# Reviewing a nanobody against the exposed strand of an Asgard elongation factor 1-beta

The most distinctive feature of this site is a methionine in the middle of an exposed β-strand, flanked by another methionine and a serine. It belongs to elongation factor 1-beta from the Asgard group, in a sequence that may be only one domain of the protein. The binder is a nanobody of 114 residues, numbered here sequentially along the chain.

Target: MGDKRLMAIMKVLPEGTEVDLDKLQENIIKSLPDKFEVIKETFKREYVAFGLEALQFRVFCPDYEGITDELEDLLNKIPNVQRSEMLMMSVTKL

Starting nanobody: QVQLQESGGGLVQAGGSLRLSCAASGSSESIDSMGWYRQAPGKQREFVAISIDDKAYYAGSVKGRFTISRDNAKNTVYLQMNSLEPEDTAVYYCNVFGEDTFYWGQGTQVTVSA

Folding the sequences together gives this model.
């Protein structure tokens, strides 16, 4: 049995419709510490309401207590982020 | 094939408590994780809590109020929900991962009135 990693699906809601989602995506990738392995190919936009879109993406996380709080806190500190939500968490064999 | 049966939902006043249960049955004996998700009206399904091995993980919105626990002998996962608020109103879904397959329950309604 090899090591297990956690995979999370995150949703990041921007502060408003004027936020450049390409720049926000770039900032997410730059801002997360190396222990979080963002899967760049999984970024997508999801309609929310009134022209507002959220970014969704998958990220591998180390499996220790508090990791979900840490990830959400880091995303919430990024400029132009209103809030982040975790849509899914699962175990993976990589 | 794993079958999931959720129970424990219902109507409760704000500040109240509920305990959800999800029993897994079927041919799969290797269960890696058991967890809970929820979907409020008009919203996307979101993560609530998951038990992986002997560790528990929580969404920030429920941490400190909800506790996940697991009885491996019964292949059953529980969600103790305390200090319930109206925004916790949702259909709660059990999720199980085993043998590279995800299984979902049909959901149990939790309604929190002001």
């Amino acid at each position: 049995m090899g090591d297990k990693r956690l995979m999370a699906i995150m949703k990041v809601l921007p502060e408003g419709t004027e936020v450049d989602l390409d720049k926000l995506q770039e900032n997410i990738i730059k801002s997360l510490p190396d222990k979080f392995e963002v899967i760049k190919e999984t970024f997508k936009r999801e309609y929310v309401a009134f022209g507002l879109e959220a970014l969704q993406f998958r990220v591998f996380c180390p499996d220790y207590e508090g990791i979900t709080d840490e990830l959400e806190d880091l995303l919430n500190k990024i400029p132009n982020v209103q809030r982040s939500e975790m849509l899914m968490m699962s175990v993976t064999k990589l | 094939q794993v079958q999931l049966q959720e129970s424990g939902g219902g109507l409760v006043q704000a500040g109240g408590s509920l305990r959800l249960s999800c029993a897994a049955s079927g041919s799969s004996e290797s269960i890696d994780s058991m967890g809970w998700y929820r979907q409020a009206p008009g919203k996307q399904r979101e993560f609530v809590a998951i038990s992986i091995d002997d560790k528990a993980y929580y969404a920030g919105s429920v941490k400190g109020r909800f506790t996940i626990s697991r009885d491996n002998a019964k292949n059953t996962v529980y969600l103790q929900m305390n200090s319930l608020e109206p925004e916790d109103t949702a259909v709660y879904y059990c999720n199980v991962f085993g043998e590279d397959t995800f299984y979902w329950g049909q959901g149990t309604q939790v309604t929190v009135s002001a």

The central methionine is the target's M89. In the starting model, the binder's framework residues Y37 and F47 and its CDR2 residues I50 and Y57 all met it. Around it the surface changed character. On one side lay the target's K4, paired with the binder's D32 and D53. On another lay an acidic loop, where the target's D63 paired with the binder's K55, and a helix whose I67 and T68 sat under Y57. In CDR3, F97 lay on the target's V91, and F102 on M88 and S90.

The structures and the rankings below all came from a structure prediction model; nothing here was measured.

## CDR2 over the helix and the acidic loop

The first design combined Y57A with A59P, both in CDR2. It was a poorer predicted binder than the reference, which stayed unchanged. Y57 had packed on the target's L6, Y64, I67, T68 and M89, while A59 only grazed E72. The variant's pose was not reliable enough to read new contacts. Alanine leaves little side chain to cover that patch, which may have contributed.

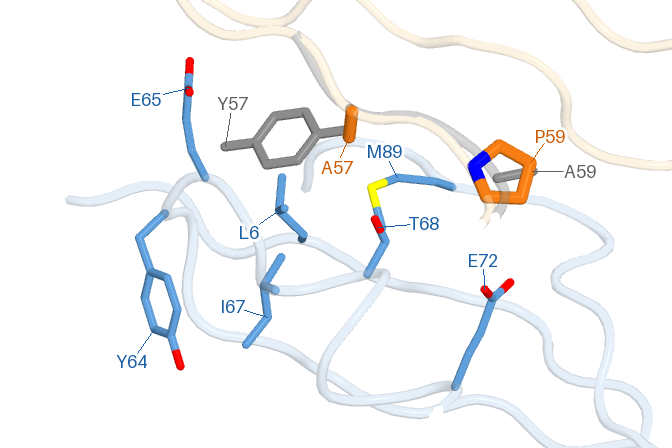
Y57A and A59P laid onto the earlier design's pose, near the target's L6, Y64, I67 and M89, with the old side chains gray, the new ones orange and the target's residues blue. These views use one predicted model apiece and draw its polar contacts as dashes; the description keeps to bonds found in a majority of the models.

D53N was then paired with A59S. By the model, this design was less likely to bind, and the reference was kept. D53 had formed a salt bridge with the target's K4. Asparagine is similar in size but uncharged, so a weaker attraction to K4 is a plausible reason. The new contacts could not be read with confidence.

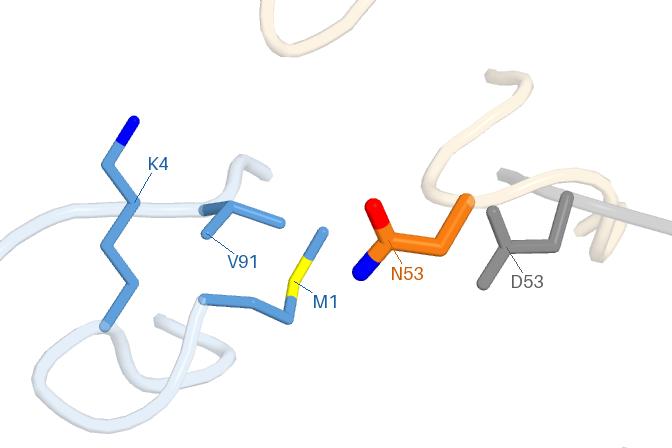
D53N beside the target's M1, K4 and V91.

Next came K55N with Y57L. The pair ranked lower and was not carried forward. K55 had made a salt bridge with the target's D63 and a hydrogen bond to that residue's backbone. Asparagine carries no positive charge to offer D63, a likely cost, but the leucine arrived in the same design and its share cannot be separated. Again the modelled pose was uncertain.

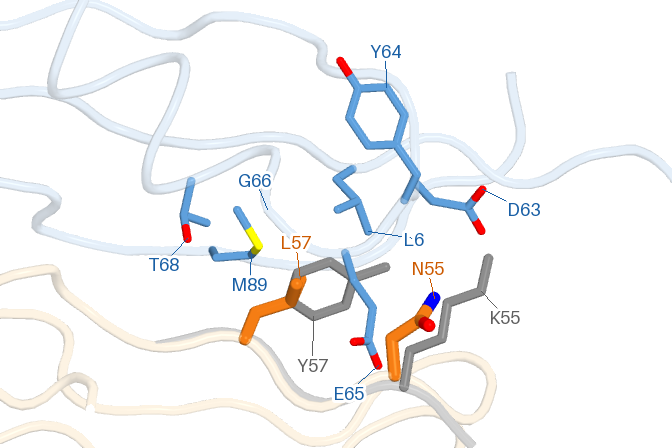
K55N and Y57L laid onto the earlier design's pose, near the target's D63, Y64, T68 and M89.

Y57E, joined by D100N in CDR3, was predicted to be deleterious, so the reference did not move. Glutamate replaced an aromatic ring that had lain against L6, I67 and M89, and a charged group probably suits those oily target residues badly. D100 had only brushed the target's K93. No dependable pose showed what replaced these contacts.

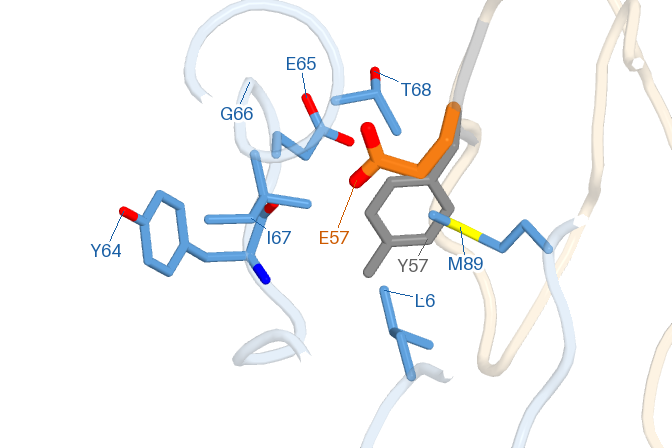
Y57E laid onto the earlier design's pose, near the target's L6, Y64, I67 and M89.

## CDR1 and CDR3 along the strand

E29S in CDR1 accompanied D100G in CDR3. The model scored this design as a poorer binder, and it was set aside. E29 had no steady contact with the target, and D100 only a light one with K93. The contacts therefore give little explanation, and the variant's own pose was unclear.

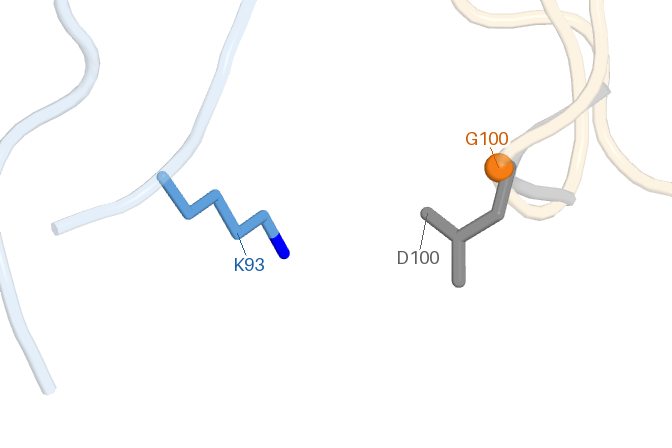
D100G beside the target's K93.

D53V and F102V came together in the next design. It was less likely to bind than the reference, by the model, and neither substitution was kept. Valine at 53 removed the charge facing the target's K4, which may have hurt. Valine at 102 replaced a larger aromatic side chain that had packed on M88 and S90. With no trustworthy pose, the two effects stay entangled.

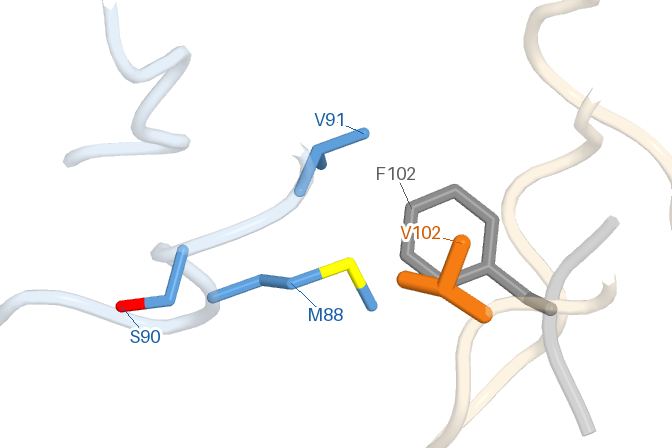
F102V near the target's M88, S90 and V91.

The following design carried F97Q and F102Q. It was a far better predicted binder and became the new reference with both glutamines. F97 had packed on the target's V91; Q97 still did, and its side chain also hydrogen-bonded to V91's backbone. Q102 touched M88 and S90 more lightly than the phenylalanine had. A polar side chain that can bond to an exposed strand may be part of the reason, though the two substitutions were not tried apart.

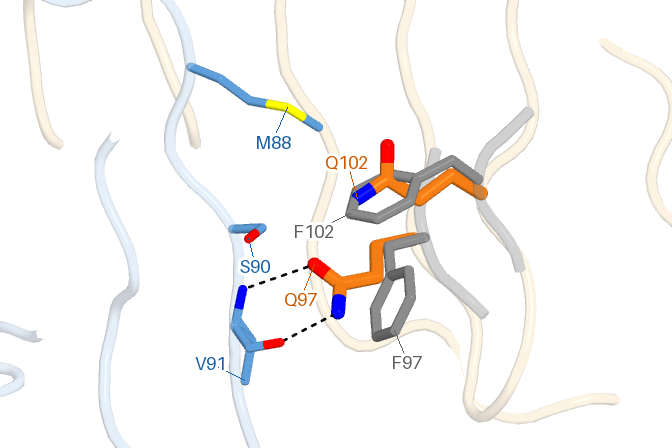
F97Q and F102Q along the target's M88, S90 and V91.

## Position 57 and its neighbors

In the new reference, Y57 packed on L6, Y64, I67 and T68 and hydrogen-bonded to D63. Y57D was tried with I50E and was predicted to be strongly deleterious; the reference stayed. I50 had packed on the target's M89. Both substitutions brought negative charge to largely oily surroundings, a likely penalty, but the variant's pose was too uncertain to show how it settled.

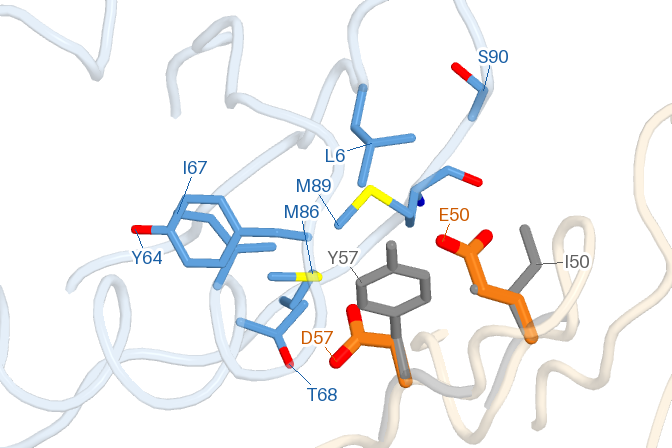
I50E and Y57D laid onto the earlier design's pose, near the target's L6, I67, M86 and M89.

Y57W was paired with Y58R. This design ranked lower, leaving the reference as it was. W57 kept the earlier packing, added D63 and M89, and hydrogen-bonded to the backbone of Y64. R58 kept the bond that its own backbone makes to T68. Elsewhere D53 lost its salt bridge with K4 while D32 gained one, and K55 no longer packed on E65. The local gains at 57 do not explain the lower rank.

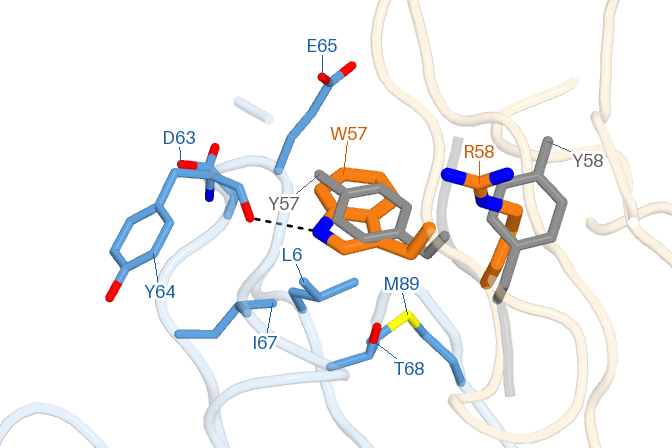
Y57W and Y58R near the target's D63, Y64, T68 and M89.

A56S and Y57L formed the next design. By the model it was more likely to bind, so S56 and L57 joined the reference. S56 grazed the target's E65, as A56 had. L57 packed on E65, I67 and T68, but gave up L6, Y64 and the hydrogen bond to D63. Nearby, K55 packed on D63 while losing its bond to that residue's backbone, and the framework's W104 came to rest on M88. Leucine is oily enough for I67, but the contacts alone do not settle why the pair gained.

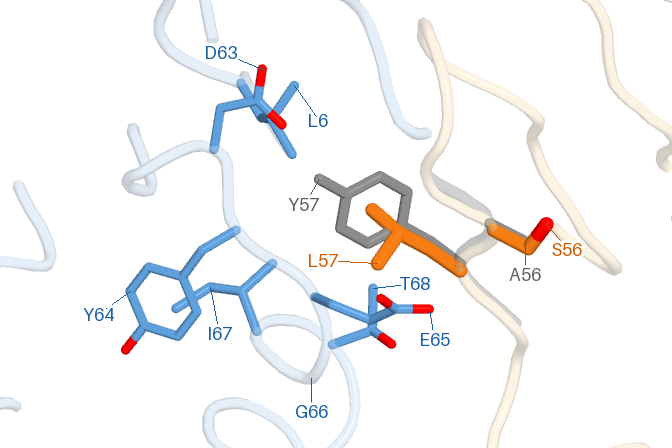
A56S and Y57L near the target's Y64, E65, I67 and T68.

## CDR1 beside CDR2

S33Q in CDR1 was combined with L57F in CDR2. The result was a much poorer predicted binder, and both were dropped. S33 had barely met the target's V91, whereas Q33 packed on it and hydrogen-bonded to its backbone. F57 packed on L6, D63, Y64, I67 and T68. Contacts had been gained at both positions, so they offer no clear reason for the large fall.

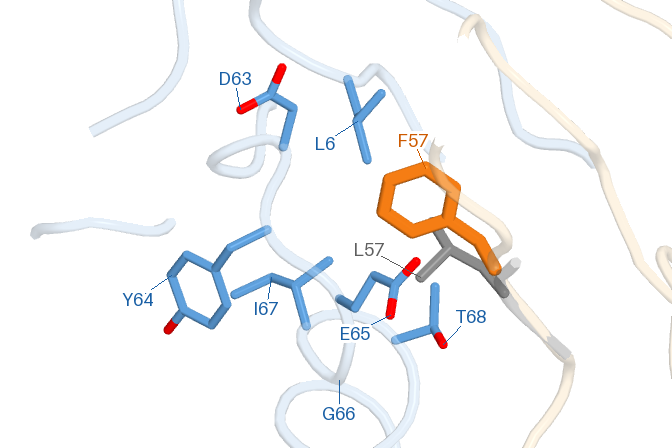
L57F near the target's L6, D63, Y64 and I67.

D32E, also in CDR1, came with Y58Q. The pair was predicted to be neutral, and the reference was retained. D32 had packed on V91 and paired with the target's K93; E32 paired with K4 instead. Q58 kept the backbone hydrogen bond to T68. Keeping an acid at 32 and that backbone bond at 58 may explain why little changed, even though F47 lost packing on L87 and W104 on M88.

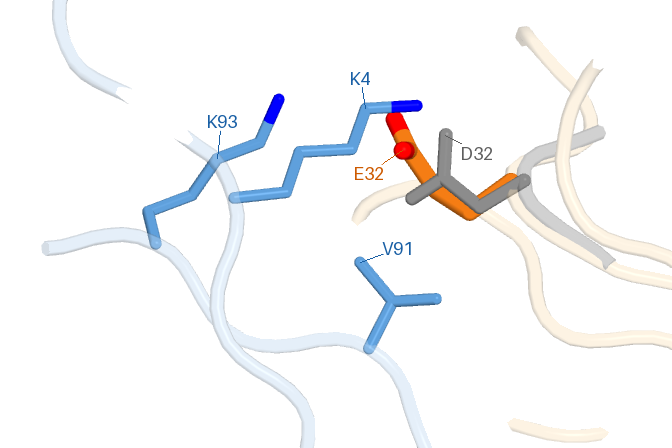
D32E between the target's K4, V91 and K93.

S33N was next, alongside I52L. This design was a poorer predicted binder and left the reference unchanged. N33 touched V91 as lightly as serine had. I52 had packed on L6 and V91, while L52 only skimmed them and D63. That looser fit may have mattered, though L57 also lost its packing on E65 and F47 its packing on L87.

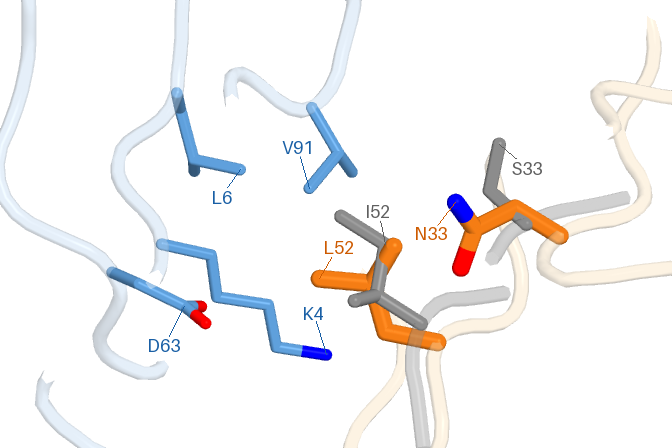
S33N and I52L near the target's L6, D63 and V91.

## The CDR2 charges and the strand

I50V was joined by D53N. The model placed this design far below the reference, which was kept. V50, slightly smaller than isoleucine, only grazed M89. N53 lost the salt bridge with K4, though it also removed a negative charge that had sat close to the target's D63. Loss of the attraction to K4 is a reasonable inference, but the two substitutions cannot be weighed separately.

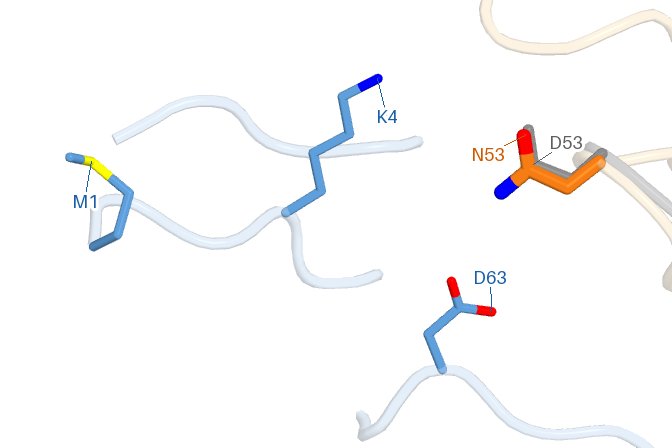
D53N near the target's M1, K4 and D63.

I52K and K55L were tried together. The design was predicted to be strongly deleterious and was not adopted. K52 held no steady target contact, and L55 merely touched R83, where K55 had paired with D63 and packed on Y64 and E65. The whole pose shifted, and D53 lost K4. Removing the positive charge opposite D63 probably contributed.

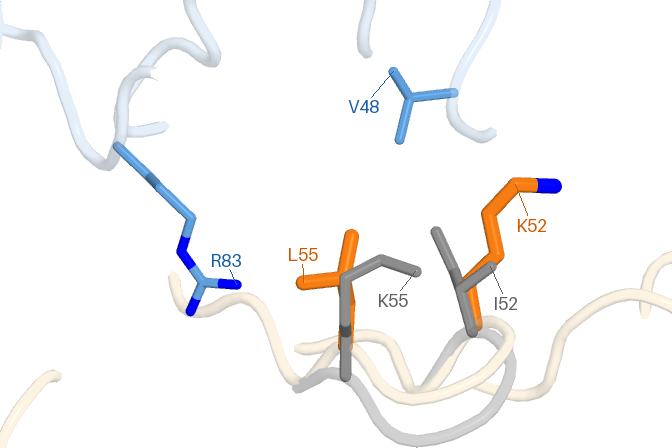
I52K and K55L near the target's V48 and R83, with the old binder laid onto the new pose.

S33N returned, now with L57K. The pair ranked below the reference, so L57 remained. K57 packed on L6, I67, T68 and M89 and formed a salt bridge with D63. Meanwhile K55 lost its packing on D63 and Y64, and I52 its packing on L6. Two lysines beside one acid may have been a poor trade, though N33 was present as well.

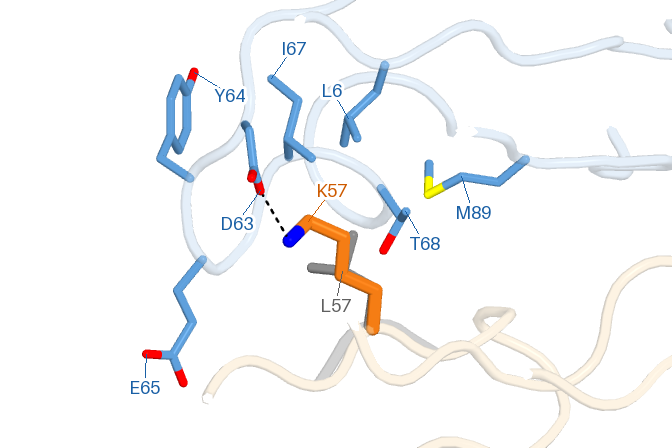
L57K near the target's D63, I67, T68 and M89.

L57W was paired with Q97R in CDR3. This was a far poorer predicted binder, and neither residue was carried on. Q97 had packed on S90 and V91 and hydrogen-bonded to V91's backbone. Arginine is larger and charged, so it may not have fitted that role, but no reliable pose was available to check either position.

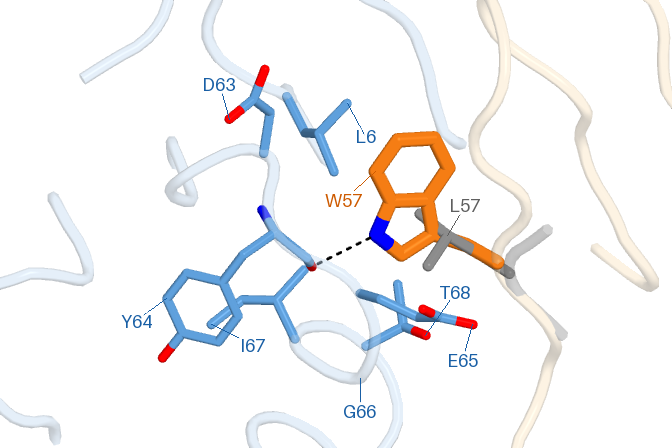
L57W near the target's L6, Y64, I67 and T68.

## The CDR3 tip and the CDR2 loop

G98I and E99D sat side by side in CDR3. The design was a better predicted binder, and I98 and D99 entered the reference. G98 had no steady contact and neither did I98. E99 had paired with the target's K93, a link the shorter D99 did not keep. Q102 now packed on M88, but the contacts do not clearly explain the gain.

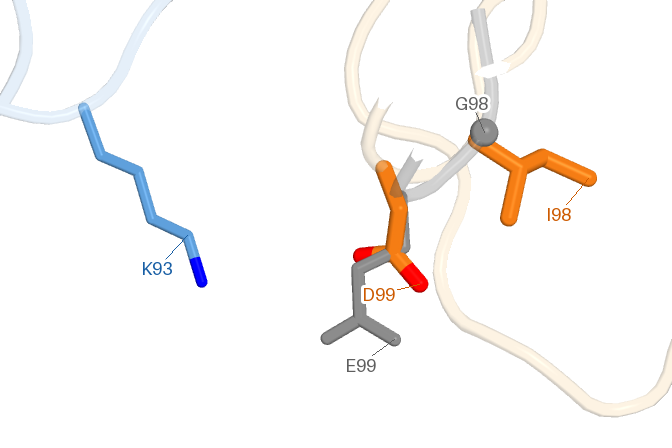
G98I and E99D near the target's K93.

K55R and L57F shared the next design. It was less likely to bind, by the model, and the reference kept K55 and L57. R55 preserved the salt bridge with D63 and the packing on D63 and Y64. F57 gained L6, Y64 and M89 but lost E65. Farther away, Q44 lost its hydrogen bond to K11, and W104 its packing on M88. These distant losses may matter, but the cause is unresolved.

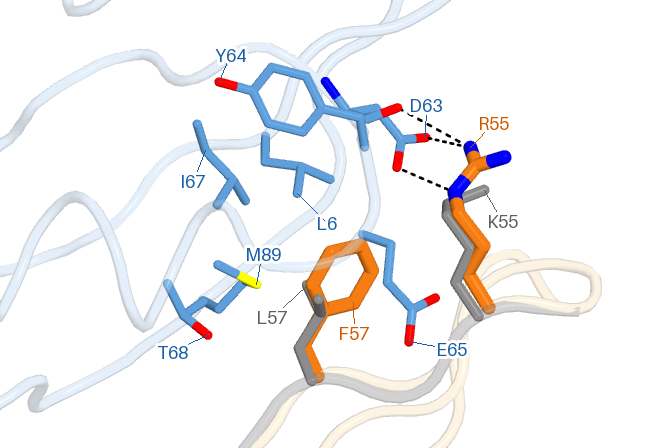
K55R and L57F near the target's D63, Y64, I67 and M89.

The best predicted design was therefore the reference carrying A56S, Y57L, F97Q, G98I, E99D and F102Q. The model ranked it far above the starting nanobody.

Final nanobody: QVQLQESGGGLVQAGGSLRLSCAASGSSESIDSMGWYRQAPGKQREFVAISIDDKSLYAGSVKGRFTISRDNAKNTVYLQMNSLEPEDTAVYYCNVQIDDTQYWGQGTQVTVSA

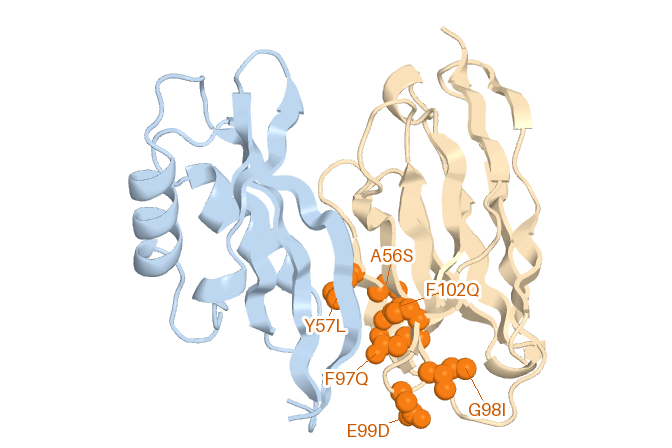
The whole final complex, with the target pale blue, the binder pale orange and the side chains that differ from the start shown as orange spheres.

## What this target wants from a binder

The predictions favor an oily core over M89 and its strand. F47 and Y37 supplied part of it throughout and were never varied. At position 50, isoleucine is the safer choice: designs with valine or glutamate there fell far behind, though each had a partner substitution. Position 52 also favored isoleucine over leucine or lysine, with the same caution.

Charges should match the surface. An acid at 53 faces the target's K4, and every design that replaced it with a neutral residue ranked lower. At 32, glutamate served about as well as aspartate. Lysine at 55 faces D63; asparagine, leucine and even arginine appeared only in lower-ranked designs, so positive charge alone may not be enough.

Position 57 lies over I67 and T68, and the predictions favor leucine there in the final setting. Leucine had also appeared in a losing design with K55N, so its surroundings matter. Glutamate, aspartate and lysine all came with losses, as did alanine, tryptophan and phenylalanine. More contacts at this position did not reliably mean a better rank.

In CDR3, glutamines at 97 and 102 are favored as a pair along V91 and M88. Arginine at 97 and valine at 102 appeared only in lower-ranked designs. I98 and D99 are also favored together, without a clear contact-based reason. Serine at 33 is best left alone on present evidence, while position 58 tolerated glutamine in a neutral design, its backbone still bonded to T68. Since substitutions were always made in pairs, testing them singly would show which ones matter.